Interviewer: The starting design is a 94-residue minibinder: GEMLEKIKNFLEEVKNMNEDELEEFIDEISYDFFESIWEYAKNEKKLELFIELLESYGDSKIVKALKKAIKKSEKDEAEFAAYFIDFLFDIIAQ

Its target is a DUF4326 domain-containing protein from Bacteroidetes bacterium ADurb.Bin028: MKRVQRKRTKGYRIPENTKYVGRPTKWGNPFRVEDLGAEESVKRYKECILNNAMCYYYIDEIEASIQFDRFKWMSENLEQLRGFDLACFCSLSVPCHADALIELLS

Folding the sequences together gives this model.
């Protein structure tokens, strides 16, 4: 499994045997890099998948419930990604949530 | 019902957004909107009704991208969302 950078150019399509894991898919990382930086964003994403019942990053109860259900779904469905390369818009030179997904499946 | 109301609320919010506003708004919308469309159009087999609803909101870039994506998607809402991103950026990158 490897990362693929999805380009923003017209006509771009992700390669075969590749799944897009960015927003607004269920795999998208809700911890914005713009707010937290790449390392903290990815750390929180990975922690919430591994320990979804203990993810306390959300203050708002409605948002916390939505994200809890989503991370629970991810933890239960992670095997769907096995055998695919993972695409998002992030530069390959920067850590992203796709690295976390690949690591969790290794 | 509640699914259709979520869909209508989303379409009402985005119908006049420009490209920058749309990119910011999409980052704020959780995946559950796309799941609601999938349930309504595909699982409840109301694709034609969903297309008619979309067309009542005009022919904006988001309406075009949603229409193309829901028609092409076969497996699930994740595939639908991924196609939506593909088609939306094709239209924006004119």
């Amino acid at each position: 499994m490897k990362r693929v950078q999805r380009k923003r150019t017209k006509g771009y399509r992700i390669p075969e045997n590749t799944k897009y894991v960015g927003r607004p898919t269920k795999w998208g990382n809700p911890f914005r890099v713009e707010d937290l930086g790449a390392e903290e964003s990815v750390k929180r994403y990975k922690e919430c998948i591994l320990n979804n019942a203990m993810c306390y990053y959300y203050i708002d109860e409605i948002e916390a419930s939505i994200q809890f259900d989503r991370f629970k779904w991810m933890s239960e469905n992670l095997e769907q990604l096995r055998g695919f390369d993972l695409a998002c818009f992030c530069s390959l030179s920067v850590p992203c949530h796709a690295d976390a997904l690949i690591e969790l499946l290794s | 019902g509640e699914m259709l109301e979520k869909i209508k609320n989303f379409l009402e919010e985005v119908k006049n957004m420009n490209e920058d506003e749309l990119e910011e708004f999409i980052d704020e919308i959780s995946y559950d909107f796309f799941e609601s469309i999938w349930e309504y159009a595909k699982n409840e087999k109301k694709l034609e009704l969903f297309i008619e609803l979309l067309e009542s909101y005009g022919d904006s870039k988001i309406v075009k991208a949603l229409k193309k994506a829901i028609k092409k998607s076969e497996k699930d809402e994740a595939e639908f969302a991924a196609y939506f991103i593909d088609f939306l950026f094709d239209i924006i990158a004119q």

How does the binder sit?

Designer: Its helices 3 and 6 lie against a surface rich in arginine and lysine. Binder F34, A81 and I85 gather around target P24, while binder E35 and E77 form salt bridges with target K26, binder D86 with target R6, and binder D90 with target R13. All structures and outcomes here are computed predictions, and real binding may differ.

Interviewer: Does the design with K61E and A78N enhance binding? Binder K61 has no steady contact, and A78 grazes target T25.

Designer: Yes, predicted binding improves greatly, making this the running best. N78 rests against target K19 and hydrogen-bonds to target T25 and the Y20 backbone, while binder D20 and E23 gain salt bridges to target R8. E61 stays unengaged, so the asparagine's bonds may explain the gain, though neither swap is isolated.

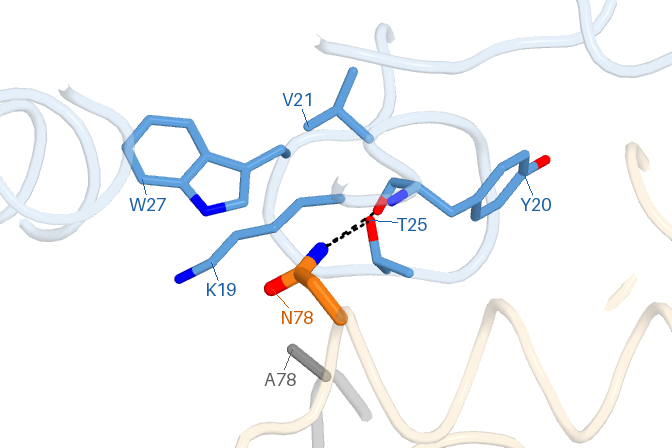
A78N near target K19, Y20 and T25, with the old side chain gray, the new one orange and target residues blue. The close-ups each come from a single predicted structure, whose polar contacts are dashed; the discussion ignores those that don't recur across predictions.

Interviewer: Binder E23 forms a salt bridge with target R8, and D27 with target R23 and R32. Tell me whether E23V with D27M binds better or worse than the running best.

Designer: Worse, in the prediction. The pose shifts, V23 only brushes target R8, and M27 lies against target R23 and F89. Hydrophobic contact probably cannot replace the lost charge pairs.

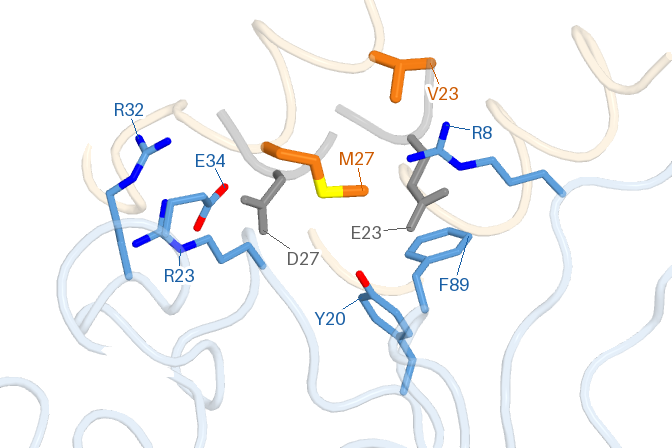
E23V and D27M near target R8, R23, R32 and F89.

Interviewer: Binder E35 skims target K26, and A82 touches target I14. Is E35D with A82L a neutral change?

Designer: No, it is predicted to be very detrimental, with no reliable placement of the binder. Leucine may be too bulky there, but there are no contacts to confirm that.

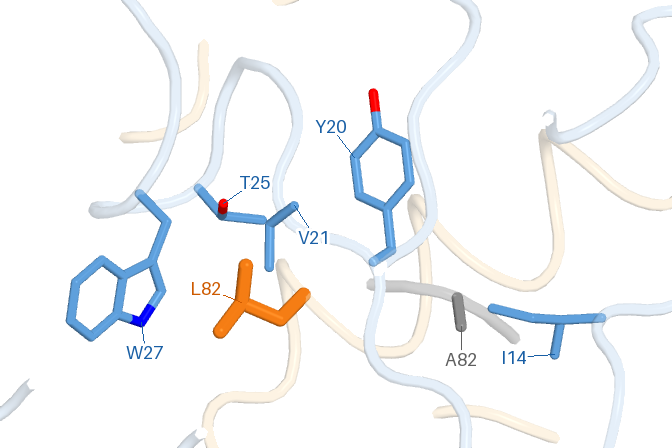
A82L laid onto the earlier pose, near target I14, Y20 and W27.

Interviewer: Binder E19 touches target T9 and hydrogen-bonds to the target's K10 backbone. Hypothetically, would E19P, with A82G beside target I14, make binding worse or better?

Designer: Better, as modelled, and both swaps carry forward. P19 meets target R8, G82 only grazes the target, and binder D86 and D90 gain hydrogen bonds to the target backbone at I14 and G11. Glycine may let helix 6 settle closer, though proline could also contribute.

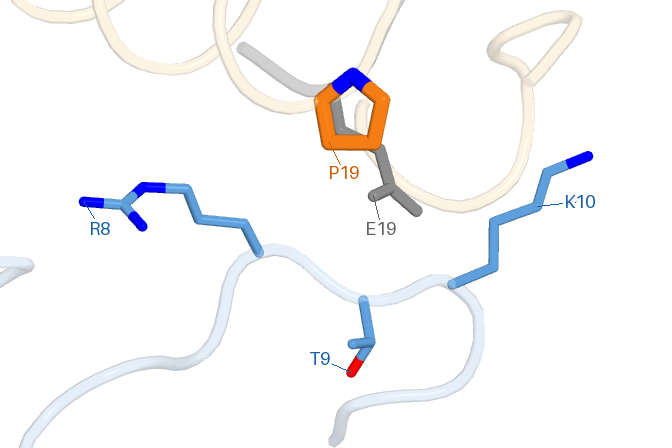
E19P near target R8, T9 and K10.

Interviewer: Consider Y31D with E79V. Binder Y31 lies against target T25 and K26, while E79 has no lasting contact. Do they raise, lower or preserve binding?

Designer: They raise predicted binding, giving a new running best. D31 forms salt bridges with target R23 and R70, and V79 rests on target K19. Either the charge pairing or the added packing could be responsible.

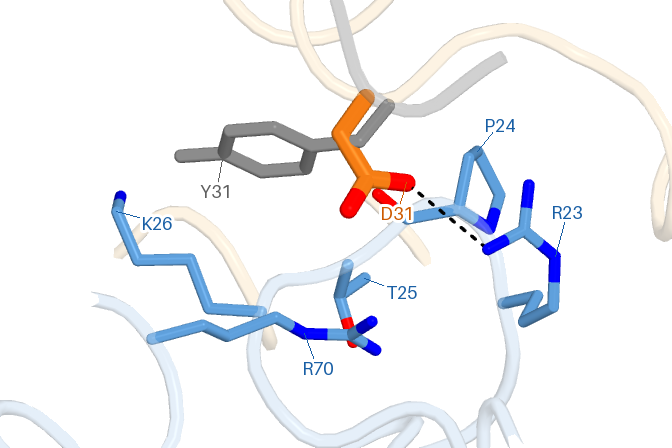
Y31D near target R23, T25, K26 and R70.

Interviewer: Binder F89 nestles against target R6, R8 and the target's own F89, while binder Q94 brushes target K10. Does F89E with Q94T enhance binding?

Designer: No, expected binding falls sharply, and no trustworthy pose emerges. Even among arginines, an acid may be a poor substitute for a ring that packs against them, although Q94T could share the blame.

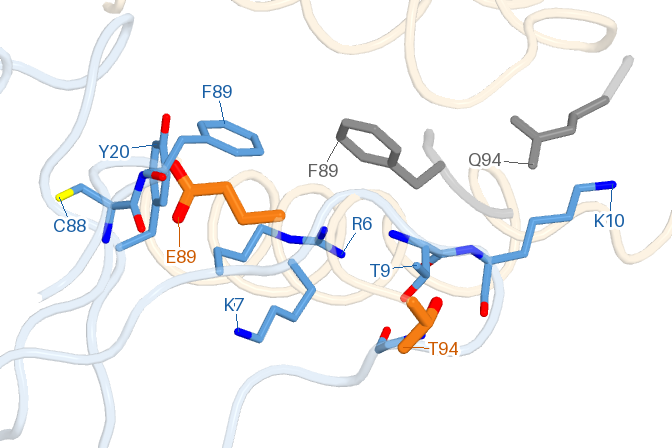
F89E and Q94T laid onto the earlier pose, near target R6, K10 and F89.

Interviewer: D31Y gives up the bridges to target R23 and R70, and K42Q changes a residue with no steady contact. Is that better or worse than the running best?

Designer: Neither; predicted binding looks about equal, so the running best stands. Y31 returns to target T25 and K26, and Q42 stays unengaged. Position 31 seems to accept either residue, which hints that V79 mattered in the earlier gain.

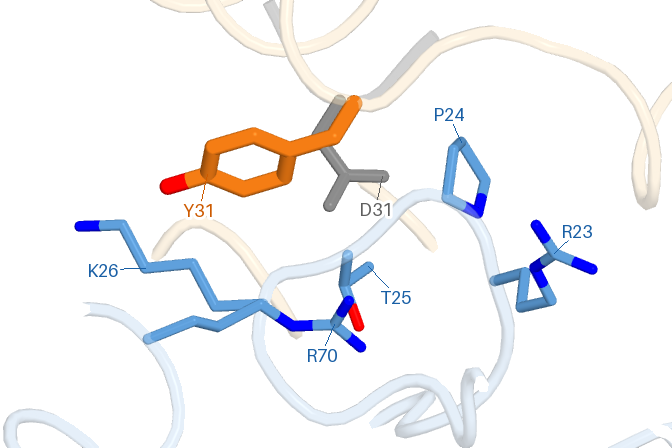
D31Y near target R23, T25, K26 and R70.

Interviewer: Binder P19 now only skims target R8, and F34 sits on target P24. Is P19Q with F34Y neutral?

Designer: No, it is computed to be strongly detrimental. Yet Q19 touches target R8 and T9 and bonds to the K10 backbone, and Y34 covers target P24 and T25. These contacts don't explain the drop.

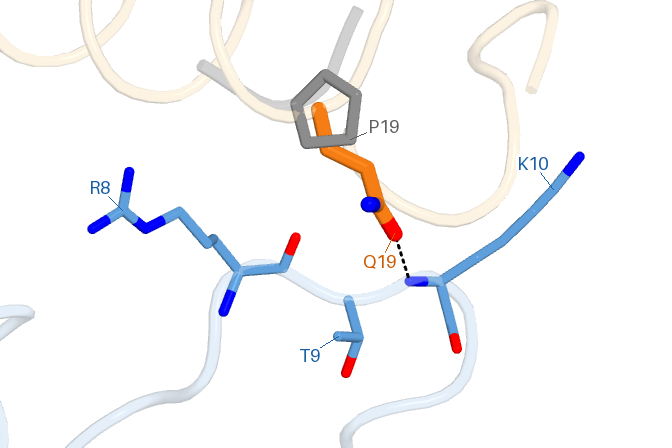
P19Q near target R8, T9 and K10.

Interviewer: Binder D27 has a salt bridge to target R32 and a backbone hydrogen bond to target R23, and V79 touches target K19. Would D27I with V79E make binding worse or better?

Designer: Worse, by prediction. I27 makes only glancing contacts, E79 still touches target K19, and binder N78 loses its packing against target T25. Both designs lacking D27 fall back, suggesting the acid matters, though each carries another swap.

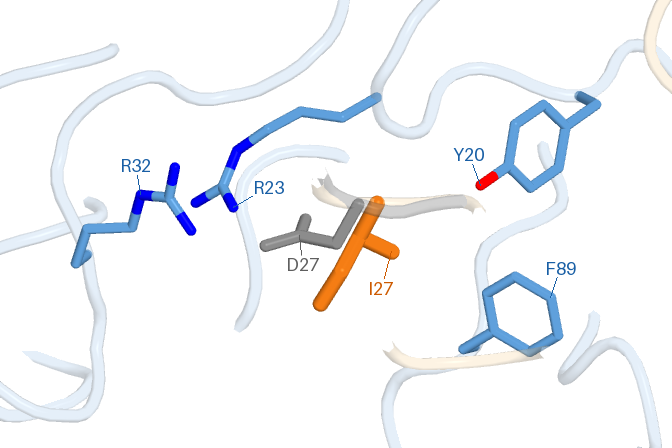
D27I near target Y20, R23, R32 and F89.

Interviewer: Consider D31W with N78W. D31 pairs with target R23 and R70, and N78 hydrogen-bonds to target Y20 and T25. Is binding raised, lowered or preserved?

Designer: Lowered, as modelled. W31 leans on target K26. W78 reaches target W27, W73 and Q80 but loses the asparagine's side-chain hydrogen bonds. Those may be worth more than extra surface, although the bridges from position 31 disappear too.

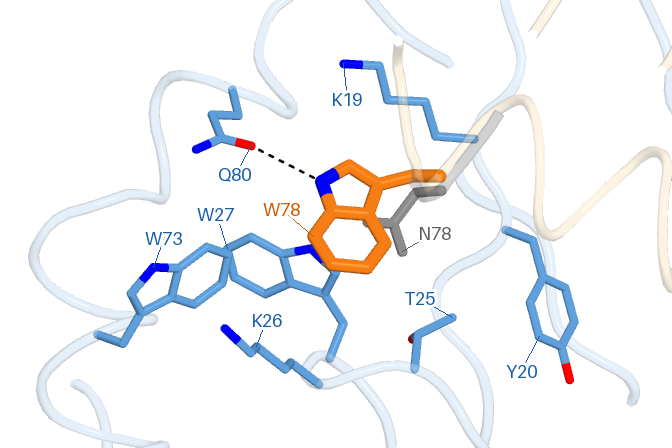
N78W near target Y20, T25, W27, W73 and Q80.

Interviewer: Binder I26 rests against target F89, and E28 grazes target R23 and R32. Does I26F with E28Q enhance binding?

Designer: No, predicted binding drops greatly, and the binder's position becomes uncertain. The larger ring might crowd target F89, or the lost charge might matter near those arginines.

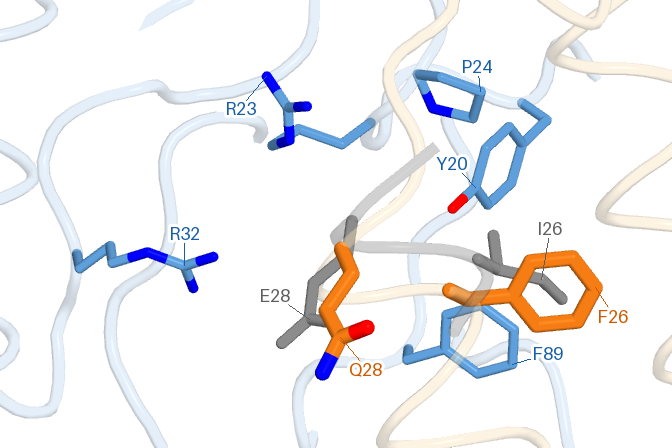
I26F and E28Q laid onto the earlier pose, near target R23, R32 and F89.

Interviewer: Binder D86 forms a salt bridge with target R6 and contacts target R13 and I14, while E35 skims target K26. Tell me whether E35Q with D86Q binds better or worse.

Designer: Far worse, in the prediction. Q35 still skims target K26, and Q86 keeps target R13 and I14 but loses the bridge. Glutamine can hydrogen-bond but has no charge, so that bridge is the likeliest cause.

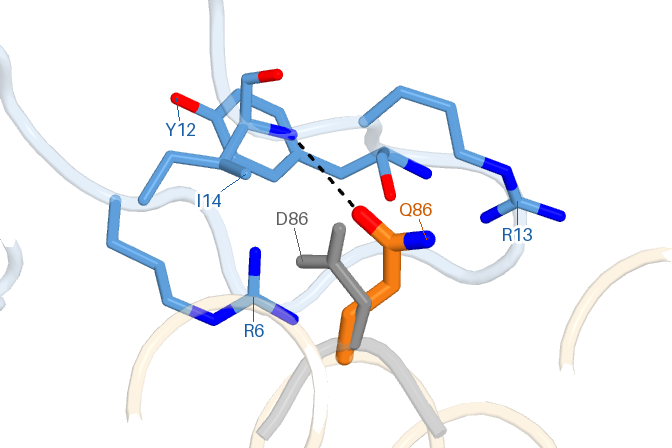
D86Q near target R6, R13 and I14.

Interviewer: Binder E23 pairs with target R8 and lies against target F89, and S30 brushes target P24. Is E23Y with S30Q neutral?

Designer: No, it is expected to be highly detrimental, with no dependable binding arrangement. Losing the acid beside target R8 is a plausible cause, but both swaps also add bulk.

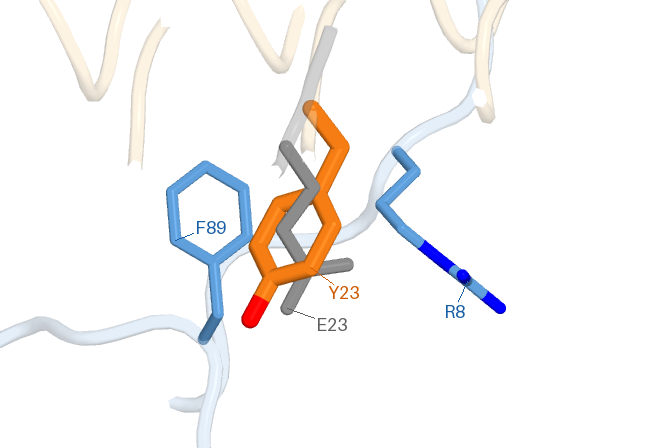
E23Y laid onto the earlier pose, near target R8 and F89.

Interviewer: Binder E77 bridges to target K26, and D86 to target R6. Hypothetically, would E77K with D86S make binding worse or better?

Designer: Much worse, as computed. K77 puts a positive charge beside target K26. S86 hydrogen-bonds to target R6 and the Y12 backbone, and binder D90 loses its bridge to target R13. Repulsion and lost charge pairing probably combine.

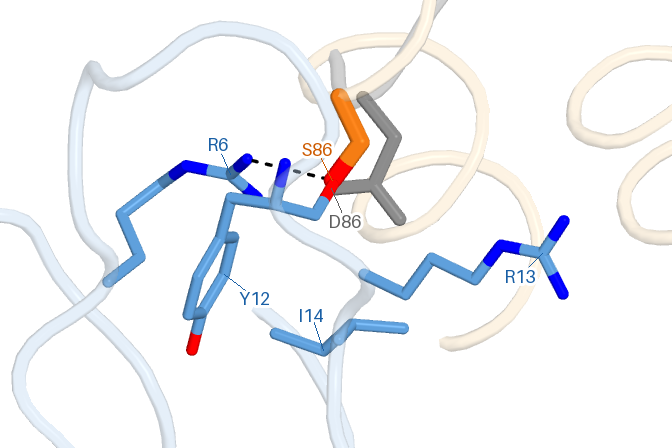
D86S near target R6, Y12 and R13.

Interviewer: Consider F34Y with I85V. F34 touches target P24, and I85 touches target R6 and Y20. Does this design raise, lower or preserve binding?

Designer: It lowers predicted binding greatly. Y34 keeps target P24 and V85 meets target Y20 and F89, but binder I26, D76 and N78 each lose contacts. The shorter valine may loosen the fit, although F34Y is also suspect, since both designs carrying it fall sharply.

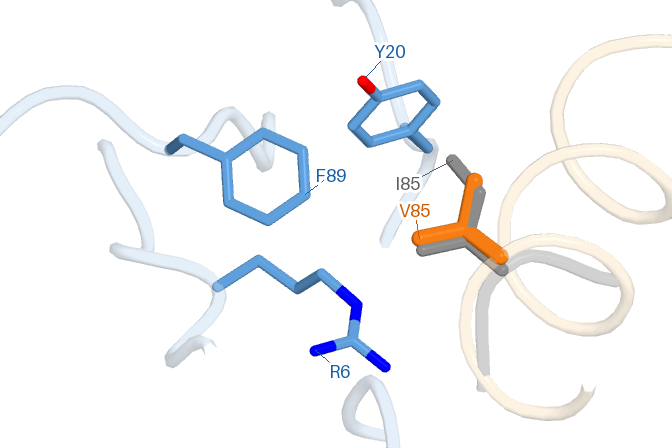
I85V near target R6, Y20 and F89.

Interviewer: E23D shortens the acid paired with target R8, and A81P replaces an alanine resting on target Y20. Is that neutral?

Designer: No, it is modelled as severely detrimental, and the binder finds no convincing position. Proline may distort helix 6, or aspartate may fall short of the arginine.

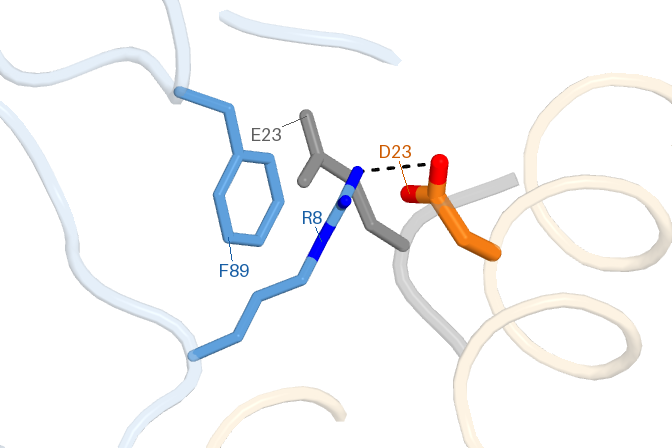
E23D near target R8 and F89.

Interviewer: Binder N78 hydrogen-bonds to target Y20 and T25, and binder F89 lies against target R6, R8 and F89. Is N78F with F89K better or worse than the running best?

Designer: Far worse in predicted binding, with the pose unresolved. Phenylalanine cannot make the asparagine's side-chain hydrogen bonds, and lysine would bring positive charge near arginines, so either swap could hurt.

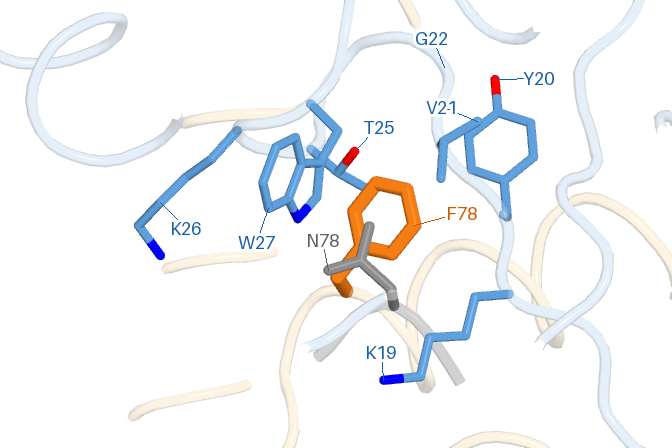
N78F laid onto the earlier pose, near target K19, Y20 and T25.

Interviewer: Which design is best overall?

Designer: The one carrying E19P, Y31D, K61E, A78N, E79V and A82G. It has a confidently modelled interface and is predicted to bind far better than the start: GEMLEKIKNFLEEVKNMNPDELEEFIDEISDDFFESIWEYAKNEKKLELFIELLESYGDSEIVKALKKAIKKSEKDENVFAGYFIDFLFDIIAQ

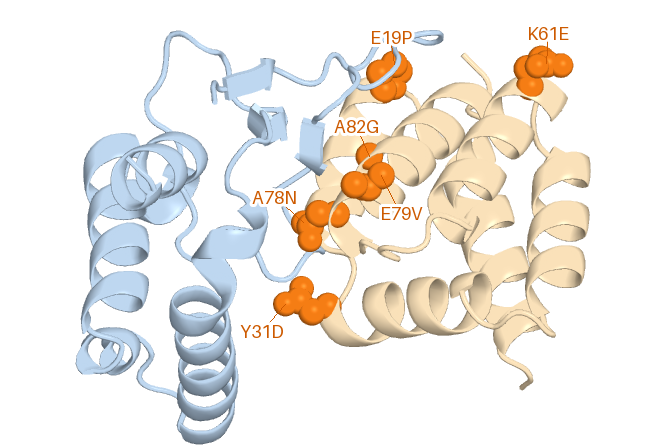
The final complex, with the target pale blue, the binder pale orange and side chains that differ from the start as orange spheres.

Interviewer: What does this target want from a binder?

Designer: The predictions favor acids facing its positive side chains. On helix 2, binder D20 and E23 pair with target R8, and binder D27 with target R32. On helix 6, binder E77, D86 and D90 pair with target K26, R6 and R13, respectively.

They also favor closely fitted hydrophobic side chains: binder I26 and F89 against target F89, binder F34 against target P24, and binder A81 and I85 against target Y20. Asparagine suits binder position 78, where it hydrogen-bonds to target T25 and the Y20 backbone. Valine at 79 and a very small residue at 82 appear helpful, while 31 accepts aspartate or tyrosine.

The predictions argue against removing the binder's acids at 23, 27 or 86, placing lysine at 77, or putting either charge at 89. They also disfavor extra bulk at 26, 78 or 82, tyrosine at 34, proline at 81 and a shorter side chain at 85. Because the swaps come in pairs, each single-position preference remains an inference.